# Designing a nanobody against a DUF4404 domain-containing protein

The target is a DUF4404 domain-containing protein from unclassified Lentisphaerota.

Target sequence: MPSRTIQELSEKIKNARIGKVEKDELVKLISSLKTELEGLSATNKEHAESIANFAEASAHEAVKKEQNPELREISIKGLTTSVEDFEALHPSLVKIVNRISVMLSNIGI

Starting nanobody, numbered sequentially along the chain: QVQLVETGGGLVQPGGSLRLSCTASGFNYNIFRRTWYRQAPGKQRELVAVISSTGRYINYTDSVRGRFTISRDNTKNMVYLQMNSLKPEDTAVYYCNVDGTDSWGQGTQVTVSS

Backbone model:
Amino acid sequence: MPSRTIQELSEKIKNARIGKVEKDELVKLISSLKTELEGLSATNKEHAESIANFAEASAHEAVKKEQNPELREISIKGLTTSVEDFEALHPSLVKIVNRISVMLSNIGI
Amino acid sequence: QVQLVETGGGLVQPGGSLRLSCTASGFNYNIFRRTWYRQAPGKQRELVAVISSTGRYINYTDSVRGRFTISRDNTKNMVYLQMNSLKPEDTAVYYCNVDGTDSWGQGTQVTVSS
């Protein structure tokens, strides 16, 4: 369920060892992502689930203690790819996802 | 840190062509959406073209549609802008960007003058 997945993602970021500014921005972006996915779920439920699952996997790989850089990259590529079909009709969703993706790619580097 | 280097600008006559290149170094930026912007003197920076991470989605601002082509080579971490049928109003500094960042290079000057 996209809502539950996004809630778990938000808690994971809140508990991560990252800077306060980055954490606060990510939490706001995740809240915005939740809103966009709730809207998308009305007409594209399976796509919304894919986006939520890749976002959660990306956050998990970015913040876990024993990081695997290859899994982080693969997860983030899944996330950025998952929104390409929505470039025309959901530009806010795409913008939010791309910003999250960049921020997650820079954690721990 | 994202480090962006734009090349390929120059002076060209109206109707001419230029090919701009964008190198991004550091992390593997092939997984991100890429854009070209331009800024003419006294004007705000404006979007020119966008290409999705896989290349499946491409879009242009209306004034360049049909004349400019954005492309990417993910094996080289390169993004290109092929500019054909250039007009004086295309004169600007051109910048590439990784979408979702506030990182900008020095840009490359394109001047279209008879």

All structures and binding effects described here are computed, not measured.

## The three binding loops

The binder's Ile31 (CDR1) rests on the target's Glu73, Ile76 and Lys77, with a backbone hydrogen bond to Thr80. Its Ser53 (CDR2) and Asp99 (CDR3) hydrogen-bond to target Glu84 and Asn98, respectively. What does I31N/S53Y/D99F do to the starting design, our first baseline?

Prediction: Affinity falls sharply, and no reliable binding pose emerges. Two small polar side chains become aromatic while a hydrophobic one turns polar, so no single cause can be identified.

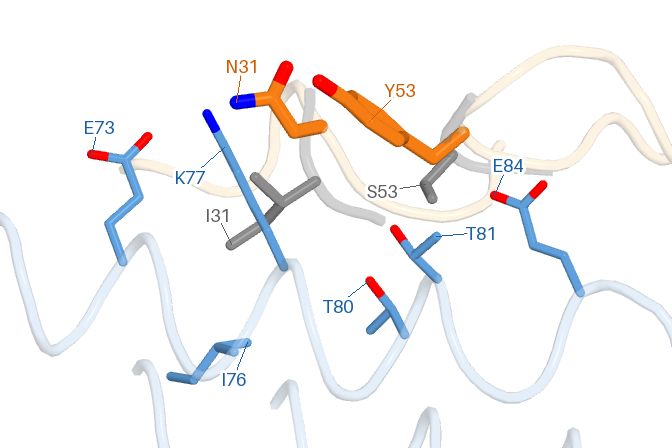
I31N and S53Y near target Glu73, Ile76, Lys77, Thr80 and Glu84, with old side chains gray, new ones orange and target residues blue. In every panel, a dashed line is a polar contact in that particular model; the text follows the consensus of the predictions, so the two can differ.

Binder Ser52 sits against the target's Glu84 and hydrogen-bonds to it. How does S52R, which offers this acid a positive charge, fare?

Prediction: The mutation is computed to be strongly unfavorable, leaving the binder's placement uncertain. Arginine may be too long for the space serine occupies.

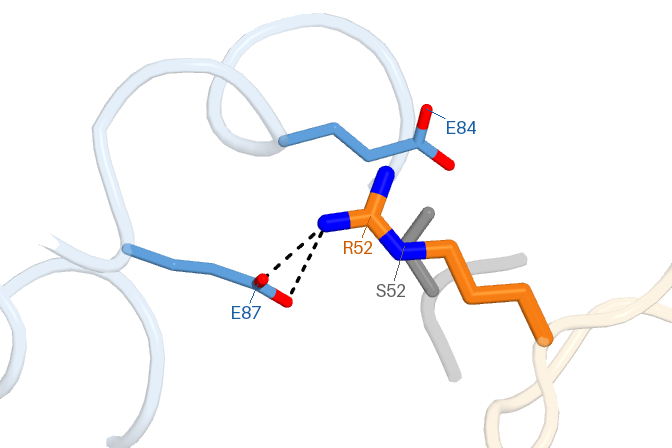
S52R beside target Glu84 and Glu87.

Binder Asn28 hydrogen-bonds to target Glu73, and the backbone of Gly100 bonds to target Arg99. What follows from N28Y/G100A?

Prediction: Affinity is essentially unchanged. Tyr28 lies against Glu73 and bonds to the target's Pro69 backbone, while Ala100 leans on Arg99. Other contacts disappear, including the bond from binder Asp99 to target Asn98, so gains and losses may cancel. Neither mutation is kept.

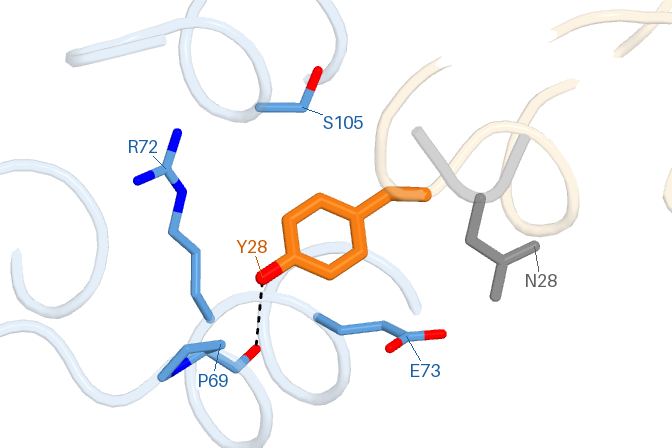
N28Y among target Pro69, Arg72, Glu73 and Ser105.

Binder Phe32 packs against the target's Ser101 and Val102. What if it changes along with the previous pair, giving N28Y/F32L/G100A?

Prediction: Affinity rises, and all three mutations enter the baseline. Leu32 touches Ser101, Tyr28 spreads across target Arg72, Glu73, Ser105 and Ile109, and Ala100 meets Arg99 and Val102. Binder Val98 also gains a backbone bond to target Asn98. Only F32L separates this variant from the previous one, so the smaller leucine may let its neighbors settle, although it is untested alone.

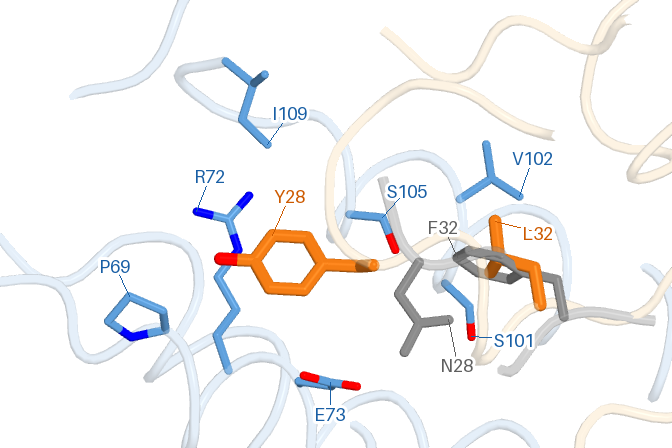
F32L and N28Y near target Arg72, Glu73, Ser101, Val102, Ser105 and Ile109.

## CDR2 and the acidic patch

Binder Arg56 forms salt bridges with the target's Glu84 and Asp85. What is the effect of R56N?

Prediction: A steep fall in affinity. Asn56 only grazes Glu84, and binder Tyr28 loses target Ile109. A short, neutral amide probably cannot replace a long, positive side chain that pairs with two acids.

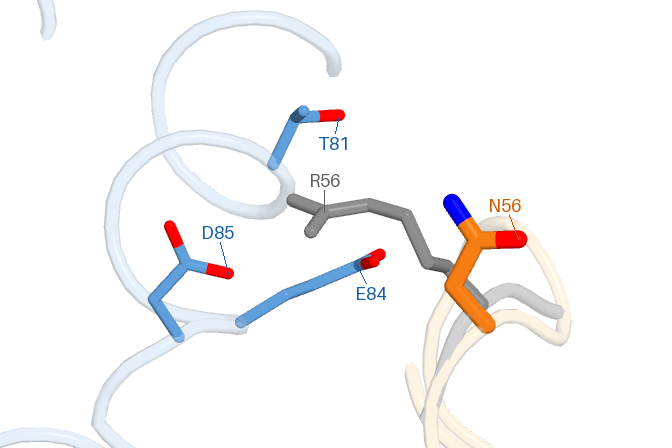
R56N near target Thr81, Glu84 and Asp85.

Binder Leu32 touches target Ser101, and Tyr57 lies against target Glu87. How do two conservative swaps, L32I/Y57F, compare with the baseline?

Prediction: Together they are computed to be very unfavorable. Ile32 touches Ser101 and Val102, and Phe57 still meets Glu87, so the contacts do not explain the loss. Isoleucine's branching or the missing tyrosine hydroxyl could contribute.

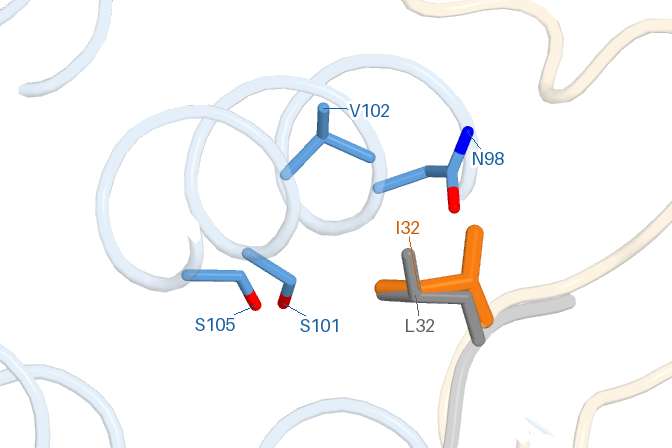
L32I near target Asn98, Ser101, Val102 and Ser105.

With binder Ser52 still hydrogen-bonded to target Glu84, what does S52E do?

Prediction: Affinity drops steeply, and no dependable pose is found. Repulsion between acids is plausible, but positive arginine also fares badly here, which suggests that size is the shared problem.

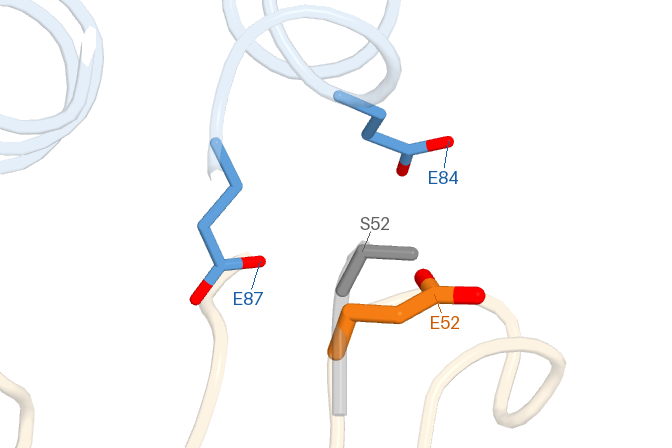
S52E beside target Glu84 and Glu87.

The ring of binder Tyr57 rests on target Glu87. Where does Y57N take the design?

Prediction: Far below the baseline in affinity, without a well-defined complex. Asparagine is polar but lacks the broad ring, which may be needed to cover Glu87 or support CDR2.

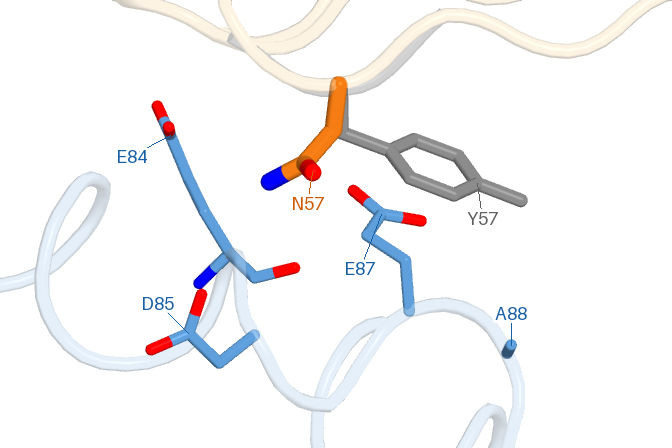
Y57N, laid onto the earlier design's pose, near target Glu84, Asp85, Glu87 and Ala88.

## CDR1 and its neighbors across the helices

Binder Phe27 brushes target Ser105 and Ile109, Leu32 contacts Ser101, and Arg56 pairs with Glu84 and Asp85. What comes of F27I/L32D/R56Y?

Prediction: The combination is computed to be highly unfavorable. The binder shifts: Ile27 meets target Val102, while Asp32 and Tyr56 only skim Asn98 and Glu84, respectively. Losing the salt bridges probably hurts, as with R56N, and a charge may suit position 32 poorly.

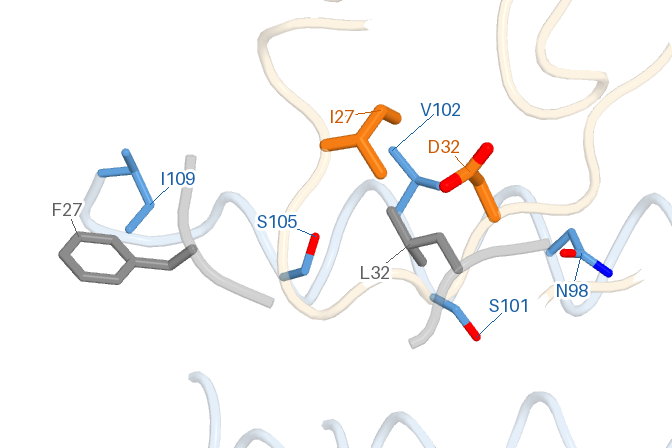
L32D and F27I near target Asn98, Ser101, Val102, Ser105 and Ile109.

Binder Tyr28 covers target Arg72, Glu73, Ser105 and Ile109, while Ile31 lies on Glu73, Ile76 and Lys77. What happens when Y28Q/I31Y moves the aromatic ring along the loop?

Prediction: Affinity falls. Gln28 retains only a faint contact with Glu73. Tyr31 hydrogen-bonds to Glu73, touches Lys77 and makes a backbone bond to Thr80, but leaves Ile76. The new bonds apparently do not repay the lost packing.

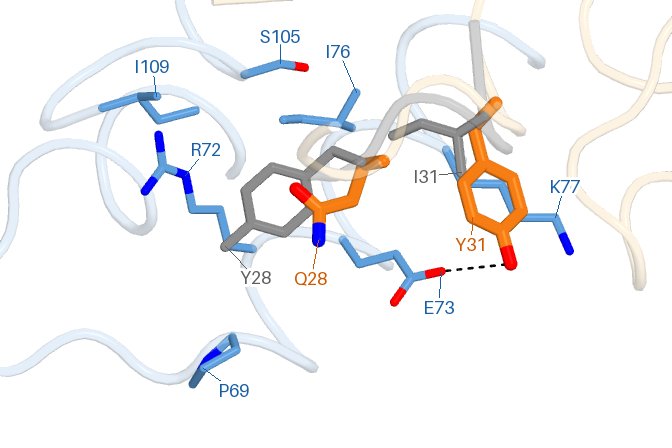
I31Y and Y28Q near target Arg72, Glu73, Ile76, Lys77, Ser105 and Ile109.

Binder Gly26 has no persistent contact with the target. Does G26R change anything?

Prediction: The mutation is computed to be favorable and joins the baseline. Arg26 reaches the target's last residue, Ile109. Its long carbon chain probably supplies packing that glycine cannot.

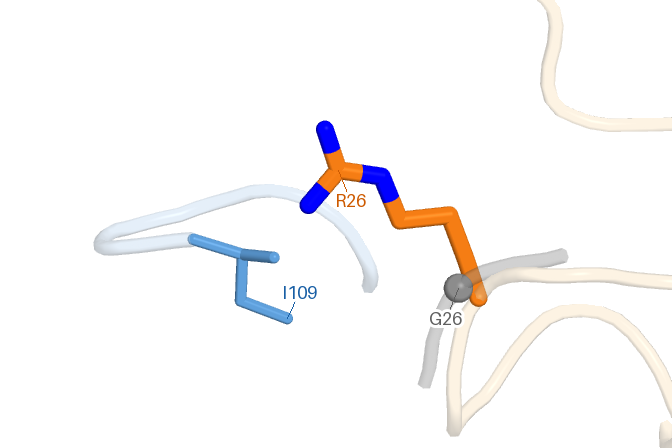
G26R beside target Ile109.

Binder Tyr28 spans target Arg72, Glu73, Ser105 and Ile109, Ser53 bonds to Thr80 and Glu84, and Tyr57 rests on Glu87. What does Y28P/S53Y/Y57R bring?

Prediction: Affinity falls a long way. In a shifted pose, Pro28 meets target Val102 and Ser105, Tyr53 touches Lys77 while keeping its backbone bond to Glu84, and Arg57 forms a salt bridge with Asp85. Binder Arg26 leaves Ile109. One new charge pair seems unable to offset so much rearrangement.

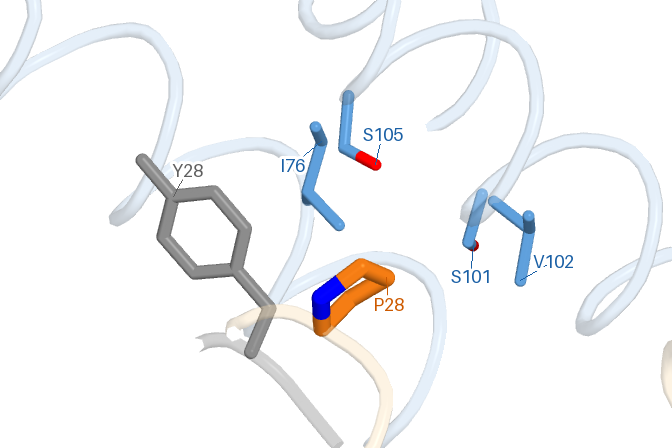
Y28P, with the old binder laid onto the new pose, near target Ile76, Ser101, Val102 and Ser105.

In the current baseline, binder Leu32 touches both Ser101 and Val102 of the target. How does L32I fare alone?

Prediction: It is computed to be unfavorable. Ile32 keeps both partners and other contacts even appear, so they offer no explanation. Branching next to the backbone may fit this site less well. The larger loss with L32I/Y57F hints that Y57F carries its own cost, though the baselines differ.

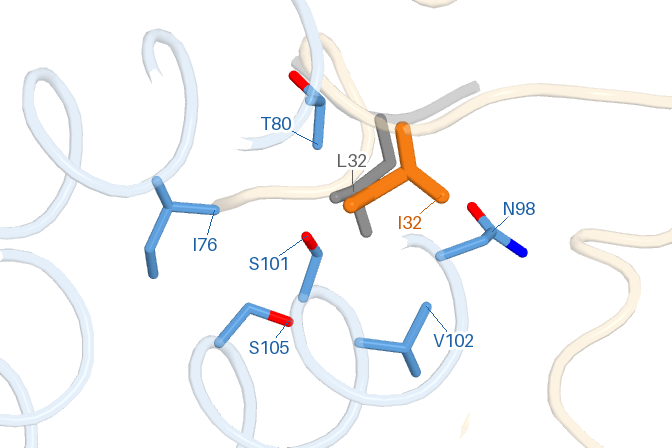
L32I among target Ile76, Thr80, Asn98, Ser101, Val102 and Ser105.

Binder Ile31 contacts target Glu73, Ile76 and Lys77, and Ala100 contacts Arg99 and Val102. What is the result of I31P/A100V?

Prediction: Affinity declines sharply. Pro31 just brushes target Thr80, Val100 keeps only Val102, and binder Tyr28 loses Arg72 and Glu73. Proline may distort CDR1, but the bulkier valine could also be responsible.

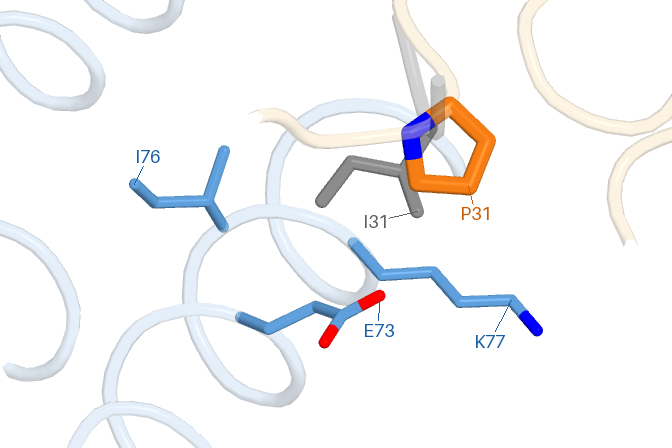
I31P near target Glu73, Ile76 and Lys77.

Binder Phe27 now lightly touches target Pro69 and Glu73, while Ile31 sits on Glu73, Ile76 and Lys77. What does shrinking both through F27L/I31A do?

Prediction: Affinity rises, and the pair is carried forward. Leu27 brushes target Ser105 and Ile109. Ala31 keeps Ile76 and Lys77 and makes a backbone bond to Thr80, while binder Tyr28 gains target Pro69. Less bulk may let CDR1 seat more snugly, though neither mutation can be credited alone.

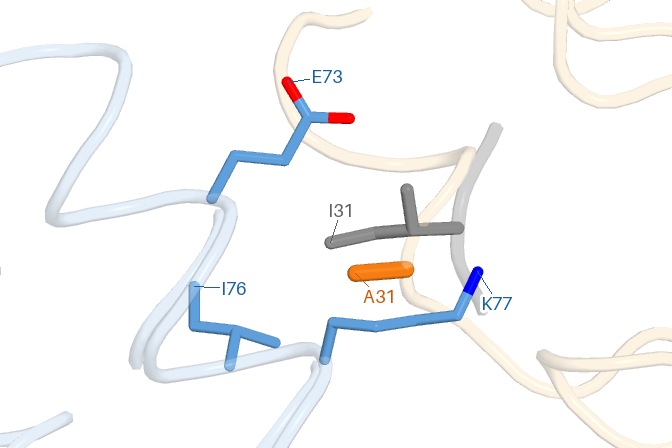
I31A near target Glu73, Ile76 and Lys77.

## Binder position 52 and the edges of CDR1

Binder Tyr29 skims target Ser105 and Asn106, Asn30 skims Glu73 and Lys77, and Ser52 bonds to Glu84. How does Y29L/N30E/S52N compare?

Prediction: The variant is computed to be markedly unfavorable, with no trustworthy pose. Position 52 is a suspect given its earlier results, but the CDR1 mutations may contribute.

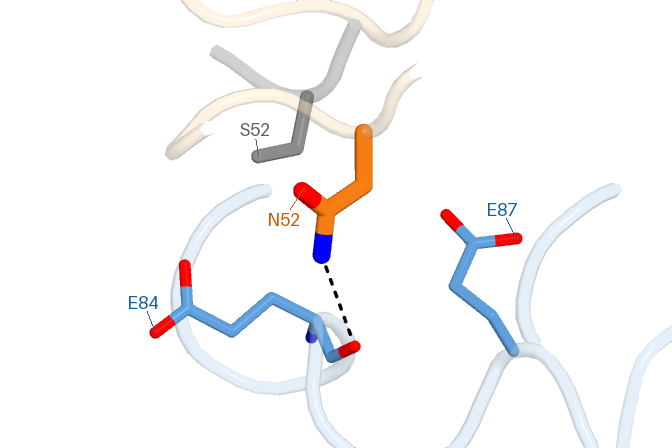
S52N, as part of the triple variant, near target Glu84 and Glu87.

Asparagine, like binder Ser52, can donate a hydrogen bond to target Glu84. What does S52N do by itself?

Prediction: Affinity falls heavily. Asn52 does bond to Glu84, but binder Arg26, Ser53 and Thr54 lose their contacts with target Asn106, Lys77 and Thr81, respectively. Even modest extra bulk here seems to disturb the wider fit.

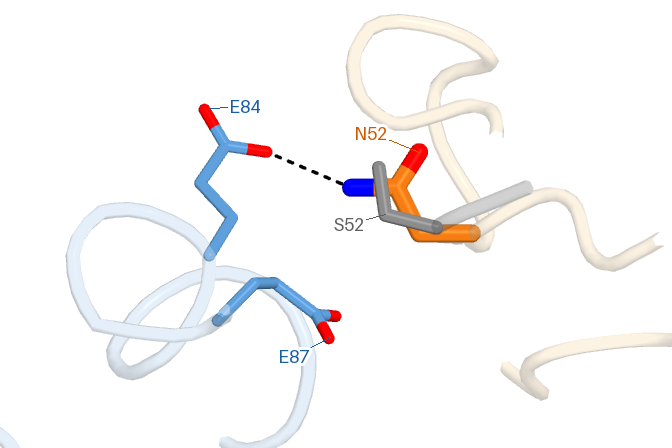
S52N alone, beside target Glu84 and Glu87.

## The whole interface

The best design carries G26R/F27L/N28Y/I31A/F32L/G100A. Its predicted affinity is far above that of the start, and its interface is modelled with confidence.

Final sequence: QVQLVETGGGLVQPGGSLRLSCTASRLYYNALRRTWYRQAPGKQRELVAVISSTGRYINYTDSVRGRFTISRDNTKNMVYLQMNSLKPEDTAVYYCNVDATDSWGQGTQVTVSS

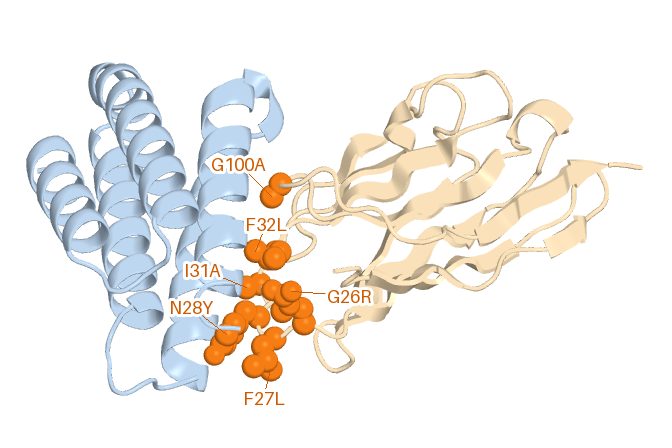
The final complex, with the target pale blue, the binder pale orange and side chains that differ from the start as orange spheres.

At the target's acidic patch, the predictions favor keeping CDR2 intact. Binder Ser52, Ser53 and Thr54 surround target Glu84 with hydrogen bonds, and position 52 appears to need a small side chain. Position 56 calls for a long, positive one, arginine, to reach Glu84 and Asp85. Target Glu87 receives the ring of Tyr57 and a salt bridge from Arg33, a binder residue that is never varied.

Along the helices, the predictions favor shape over added bulk. The binder's Tyr28 spans the target from Pro69 to Ile109, a small Ala31 fits against Ile76 and Lys77, and Leu32 meets Ser101 and Val102. In CDR3, binder Val98 bonds through its backbone to target Asn98, and Ala100 rests on Arg99 and Val102. At the edge, binder Arg26 reaches target Asn106 and Ile109. Support for Leu27, Tyr28, Ala31 and Ala100 comes only from combined mutations.

The predictions argue against enlarging binder position 52, removing the charge at 56, losing the ring at 57 or placing isoleucine at 32. Variants with tyrosine at 53 or proline in CDR1 are also computed to be unfavorable, though these mutations are never isolated.